# A nanobody against an SMI1/KNR4 family protein

How does a binder grip a surface that mixes acidic side chains with aromatic and aliphatic ones? Charged groups give up water reluctantly, while nonpolar groups tend to seek cover. That is the problem posed by this site on an SMI1/KNR4 family protein from Pseudomonadota. All structures and binding changes here are computed, and none has been checked by measurement.

Target sequence: MEGGRDGQFWCKGARNAAQTPRFHHRKPGMTKPYLYDASILPKDFTLPKSYVELALSQNQPDLSPWELLFLDVPRSSSYYGAMLQRYPDKPLVPFAIANDESGLFNDGYVVLACFDGNDKSGNPTIYYHDYGSDQHVHWSDRYCIPNFDEWLRVEGEESARYKASRAEDDSI

Starting nanobody (VHH): QVQLVESGGGLVQAEGSLRLSCLVSGDTLNPFYQGWYRQAPGKQREFVARINRFGMLNYADSVRGRFTISKDNSKKTLYLQMGSLQPEDTAVYYCRLYSGTDYWGQGTQVTVSS

Residues are numbered sequentially along each chain, without an antibody numbering scheme. Each round makes one mutation in the binder and compares it with the reference, the best design so far.

## The CDR2 loop

Q: In round 1, binder M56 rests against target D130. Does M56->F damage the interface?

A: No, it likely benefits binding, and the variant becomes the reference. F56 lies against target Y128, D130 and S133, while binder F54 gains contact with target W66. The broad ring probably covers this surface more fully than a flexible methionine.

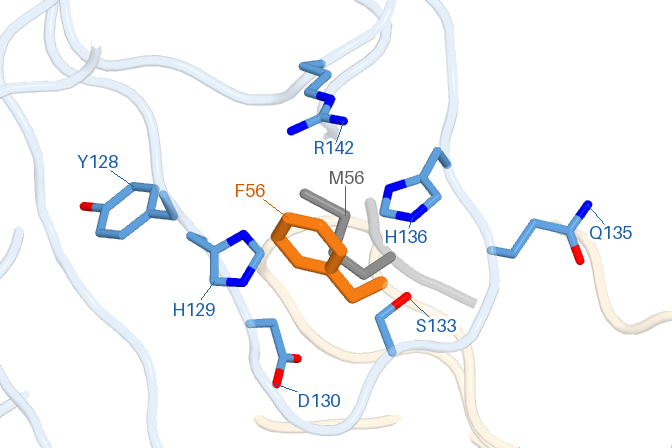
M56->F near target Y128, D130 and S133, with the old side chain gray, the new one orange and target residues blue. Here and below, any dashes link polar atoms that lie close in one sampled model; the text follows the consensus of the predictions, so the two can differ.

Q: In round 2, binder N58 only grazes target Y109 and G132. What affinity change is expected for N58->R?

A: An increase, so R58 joins F56 in the reference. Arginine forms a salt bridge with target D107 and leans on Y109. Its reach and positive charge probably both help.

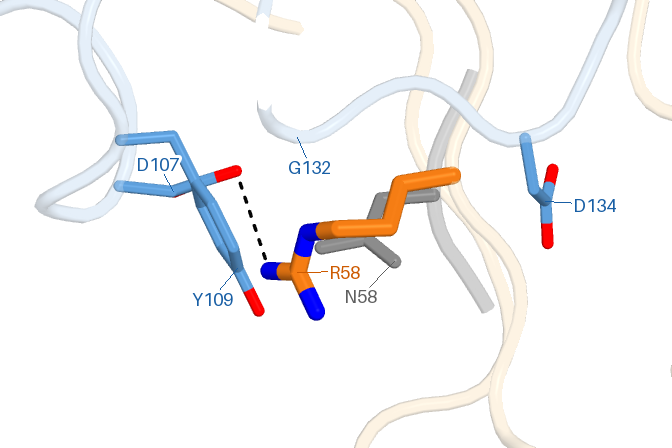
N58->R near target D107, Y109 and G132.

Q: Binder R53 touches target F105 and forms salt bridges with E155 and E158. With R53->Y as the only difference in round 3, would binding remain the same?

A: No, it is predicted to fall sharply. Tyrosine still touches these residues and hydrogen-bonds to target E155, but a neutral ring seems a poor substitute for a cation beside these helical glutamates.

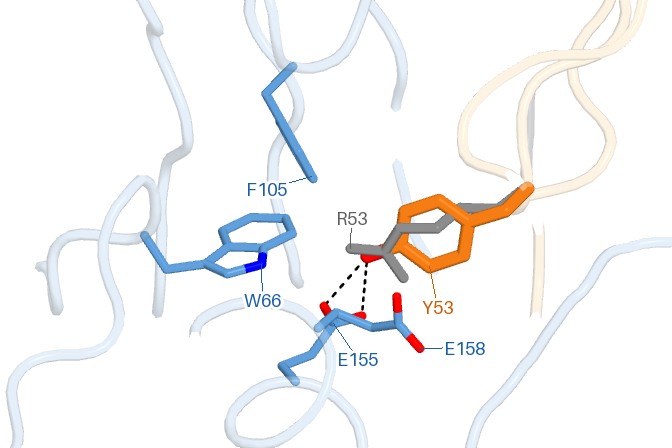
R53->Y near target F105, E155 and E158.

Q: Binder L57 touches target Q135, and its backbone hydrogen-bonds to S133. Is round 4's L57->I neutral?

A: Yes, the prediction is about neutral, and the reference keeps L57. Isoleucine preserves the same contacts, plausibly because it is similar in size and the hydrogen bond uses the main chain.

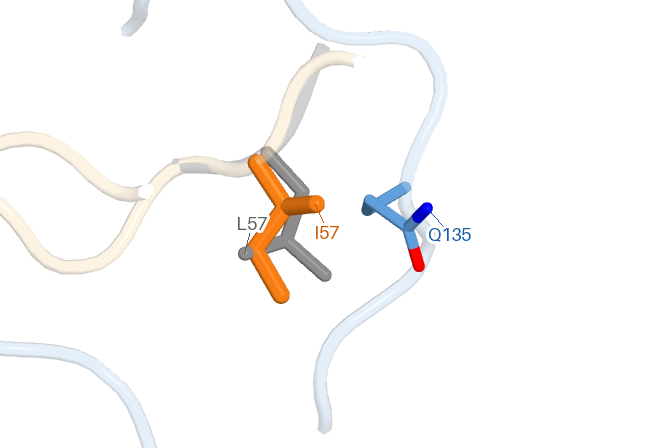
L57->I beside target Q135.

Q: Binder F54 nestles among target W66, V111, Y128 and Y143. Would dropping round 5's F54->K mean missing a better binder?

A: No, predicted binding declines steeply. Lysine keeps target Y128 and Y143 and forms salt bridges with E155 and E158, but it loses W66 and V111, and the binder shifts. The new charge pairs apparently cannot repay the loss of the ring.

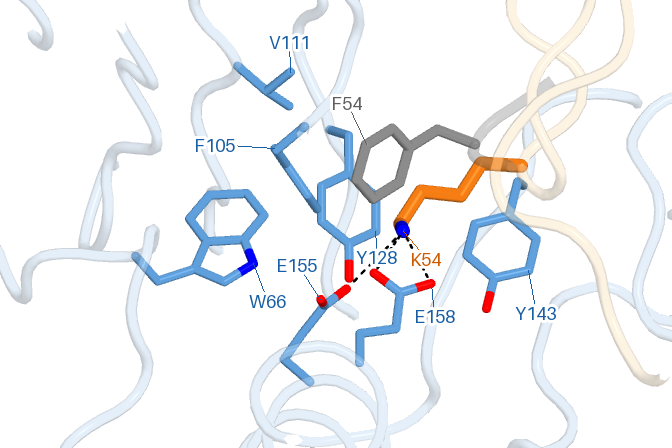
F54->K among target W66, V111, Y128, Y143, E155 and E158.

Q: Binder R58 pairs with target D107 and lies against Y109. Does R58->D, in round 6, damage the interface?

A: Yes, binding likely suffers badly. Aspartate makes no lasting contact with the target. It is short and shares the charge of target D107, which supports the idea that this position needs a long cation.

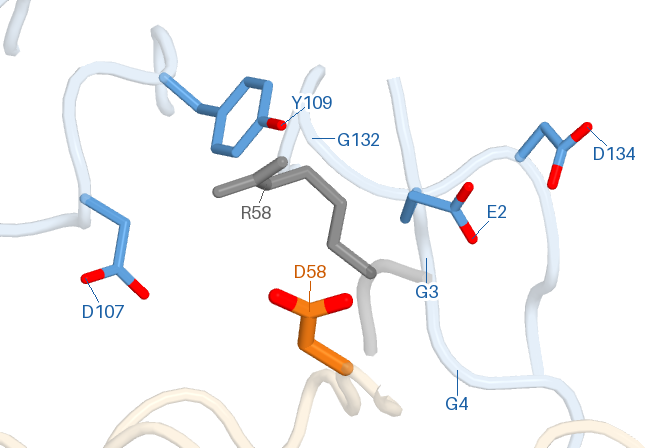
R58->D near target D107 and Y109.

Q: Round 7 returns to binder F54, in the hydrophobic patch around target V111 and Y128. What affinity change is expected for F54->E?

A: A large decrease. The model finds no reliable placement for the binder, so new contacts cannot be described. A carboxylate is probably costly to bury here, especially with target E155 nearby.

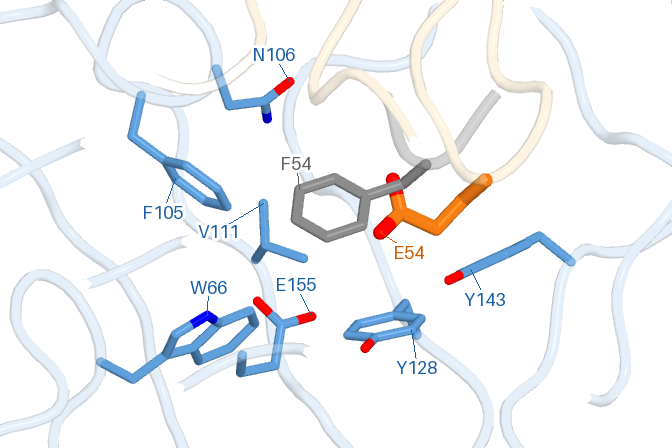
F54->E with target V111, Y128, Y143 and E155.

Q: Binder F56 now covers target Y128, H129, D130 and S133. If round 8's F56->M were the only difference, would binding remain the same?

A: No, it is predicted to decrease, so F56 stays. Methionine keeps only target D130 and S133, and binder F54 loses target W66. This mirrors round 1 and suggests that the ring still helps with R58 present.

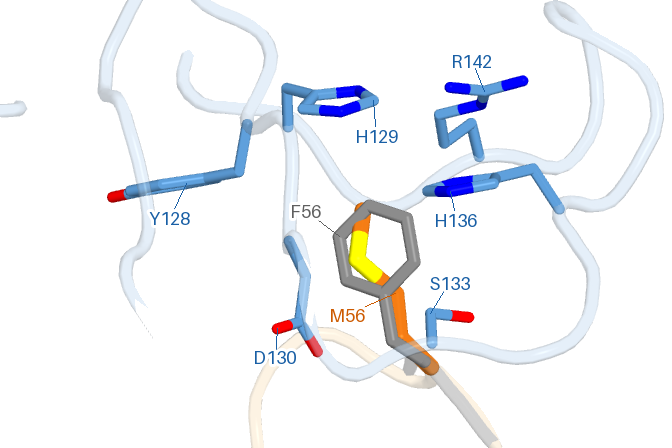
F56->M near target Y128, H129, D130 and S133.

Q: Round 9 replaces binder R53, the partner of target E155 and E158. Is R53->N neutral?

A: No, it is predicted to be strongly detrimental. Asparagine merely brushes target Y143 and E158. Polarity without length or charge appears insufficient.

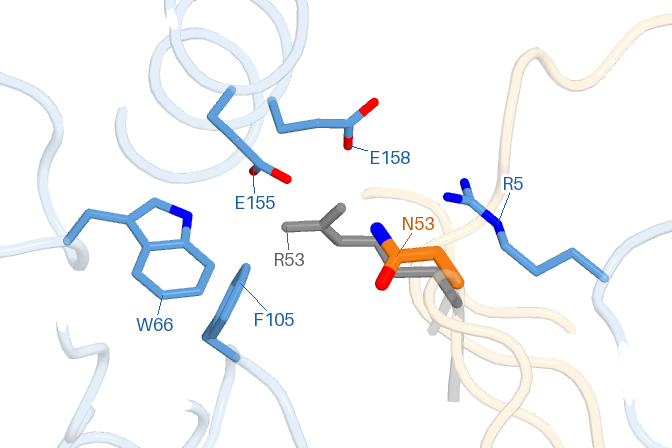
R53->N near target F105, E155 and E158.

Q: Binder F54 spans target W66, V111, Y128 and Y143. Would skipping round 10's F54->V mean missing a better binder?

A: No, modelled binding is far weaker. Valine reaches only target Y128 and Y143. It is nonpolar but small, so filling the space seems to matter as well as avoiding charge.

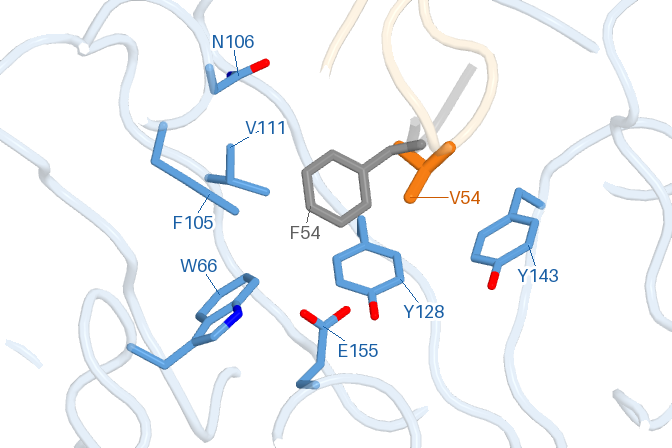
F54->V among target W66, V111, Y128 and Y143.

## Along the target's helical face

Q: In CDR1, binder F32 touches target F105, R161 and Y162. Does round 11's F32->W damage the interface?

A: No, binding likely holds, and the reference keeps F32. Tryptophan trades target F105 for S165 and hydrogen-bonds to E158, while binder R53 loses its salt bridge to that glutamate. The gains and losses may cancel.

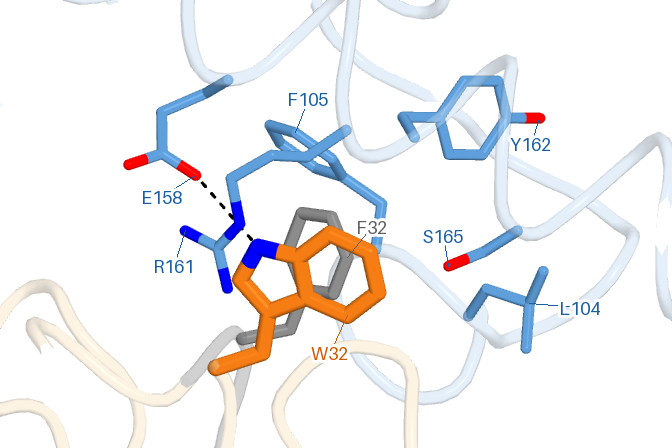
F32->W near target F105, E158, R161, Y162 and S165.

Q: Binder R53 lies against target F105 and pairs with E155 and E158. What affinity change is expected for R53->F in round 12?

A: A large decrease. The ring contacts target Y143 and E158, but the salt bridges are gone. As with tyrosine, aromatic bulk does not appear to replace charge.

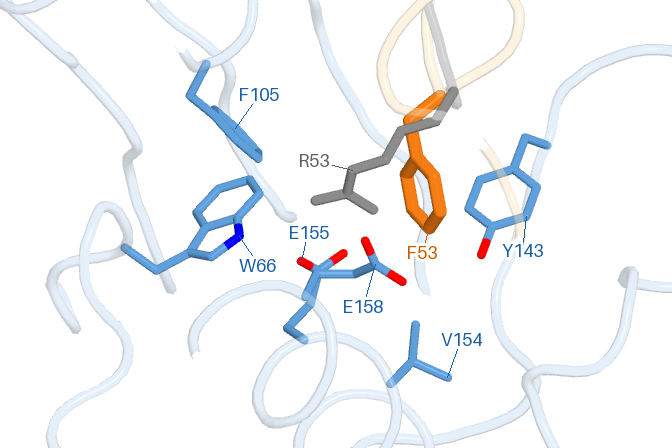
R53->F near target Y143, E155 and E158.

Q: In CDR3, the backbone of binder S99 hydrogen-bonds to target R161. With only S99->G changed in round 13, would binding remain the same?

A: No, it is predicted to decrease. Glycine has no persistent target contact, and binder N30 and F32 also lose hold of target R161. Glycine may loosen the loop, showing how even a backbone contact can depend on the side chain.

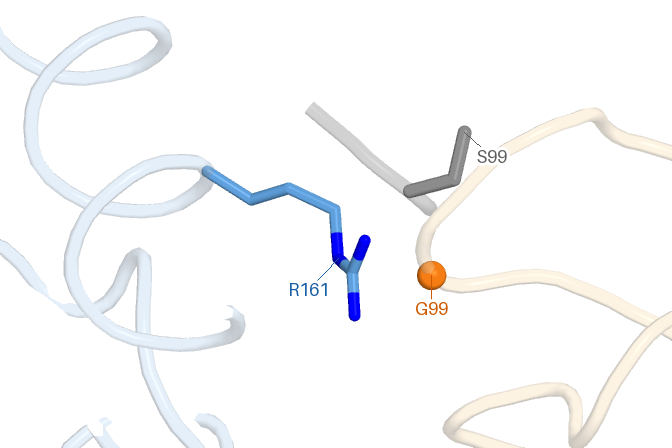
S99->G beside target R161.

Q: Round 14 takes binder F54 from its place against target W66, V111, Y128 and Y143. Is F54->R neutral?

A: No, the computed effect is severely detrimental, and no trustworthy binding arrangement emerges. Although arginine suits neighboring binder position 53, this patch seems to need a large nonpolar group.

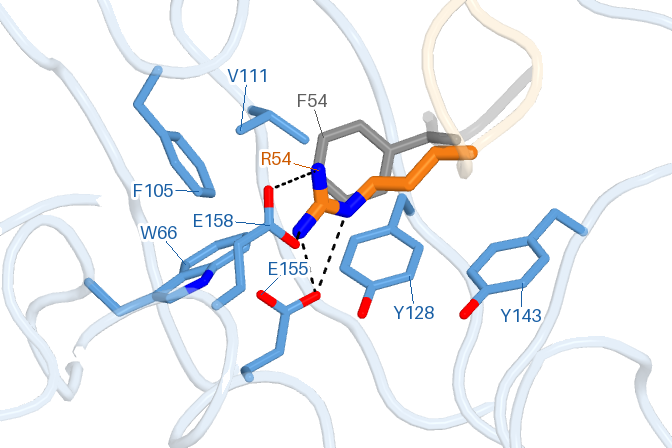
F54->R with target W66, V111, Y128 and Y143.

Q: Binder R53 bridges target E155 and E158. Would leaving out round 15's R53->I mean missing a better binder?

A: No, predicted binding declines, though less than with tyrosine, asparagine or phenylalanine. Isoleucine touches target E158 but cannot form a salt bridge, which probably accounts for the loss. The contacts do not clearly explain why it is milder.

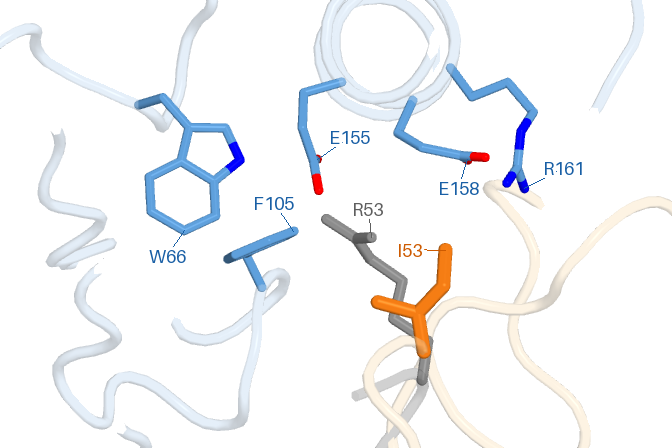
R53->I near target E155 and E158.

## Around the target's G103 to D107 loop

Q: In CDR3, binder Y98 sits against target L104. Does round 16's Y98->F damage the interface?

A: No, binding likely holds, and the reference is unchanged. Phenylalanine keeps the contact with target L104, suggesting that the hydroxyl contributes little.

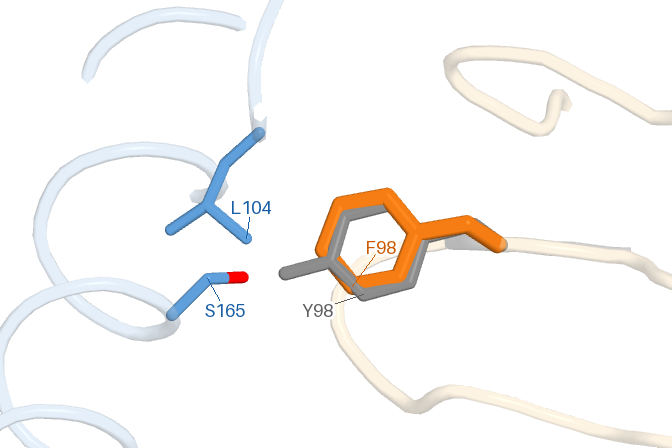
Y98->F near target L104 and S165.

Q: In CDR1, binder Y33 touches target D107 and hydrogen-bonds to the backbone of G103. What affinity change is expected for Y33->E in round 17?

A: None to speak of, and Y33 stays. Glutamate gives up those contacts and puts a negative charge near target D107. Binder R50 gains a hydrogen bond to target N106, but other contacts are lost, and the tolerance remains unexplained.

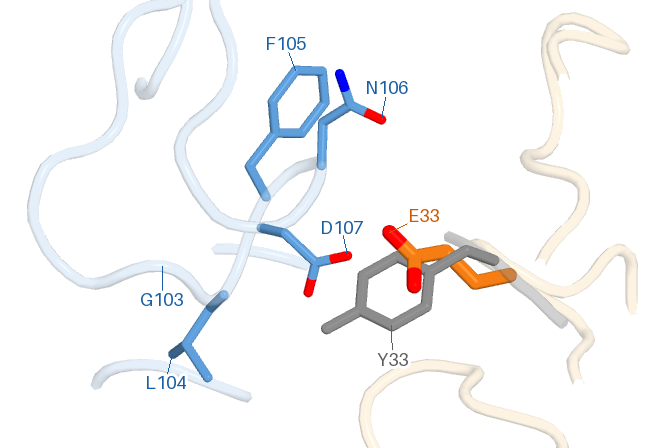
Y33->E near target G103, N106 and D107.

Q: Binder Y98 rests on target L104. If round 18's Y98->R were the only difference, would binding remain the same?

A: No, it is predicted to increase, and this variant becomes the reference. Arginine keeps target L104 and adds a salt bridge to D169. Its hydrocarbon stem probably stands in for the ring, while its tip supplies a charge that tyrosine and phenylalanine lack.

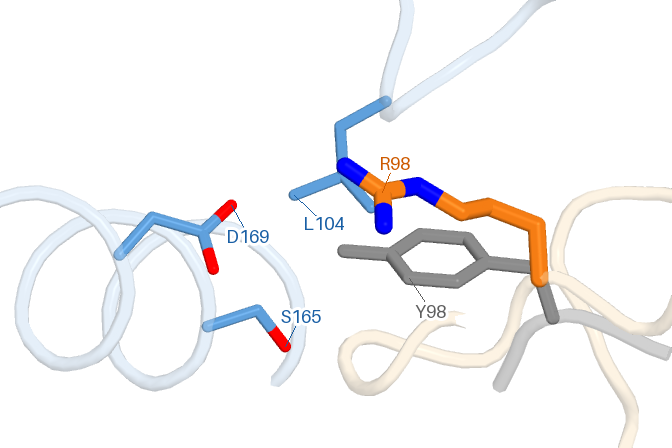
Y98->R near target L104 and D169.

## The whole interface

The best design carries M56->F, N58->R and Y98->R. It is predicted to bind far better than the starting nanobody, with a confidently modelled interface.

Final sequence: QVQLVESGGGLVQAEGSLRLSCLVSGDTLNPFYQGWYRQAPGKQREFVARINRFGFLRYADSVRGRFTISKDNSKKTLYLQMGSLQPEDTAVYYCRLRSGTDYWGQGTQVTVSS

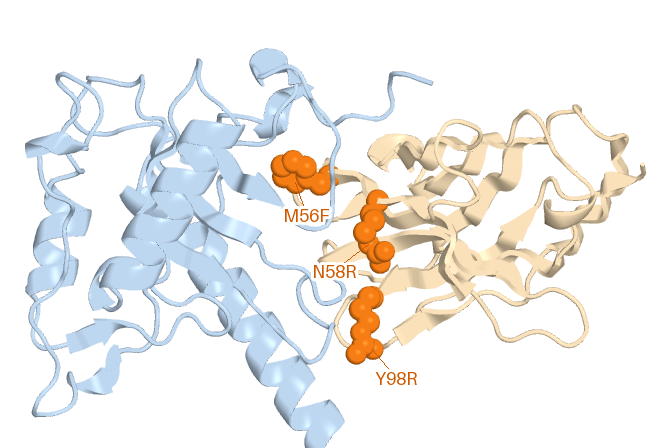
The final complex, with the target pale blue, the binder pale orange and side chains that differ from the start as orange spheres.

The predictions favor an aromatic center in CDR2 with well-placed arginines around it. Binder F54 covers target V111, Y128 and Y143, while binder F56 covers target Y128, D130 and S133. Arginine is favored at binder position 53 for target E155 and E158, at 58 for target D107, and at 98 for target D169. Binder S99 is worth keeping for its backbone bond to target R161. Binder positions 32, 33 and 57 tolerate the single alternative tried at each.

The predictions disfavor a charged or small side chain at binder position 54, a neutral one at 53, methionine at 56, aspartate at 58 and glycine at 99. On this acidic target, positive charge appears useful where it reaches a carboxylate without giving up the cover that the hydrophobic patch needs.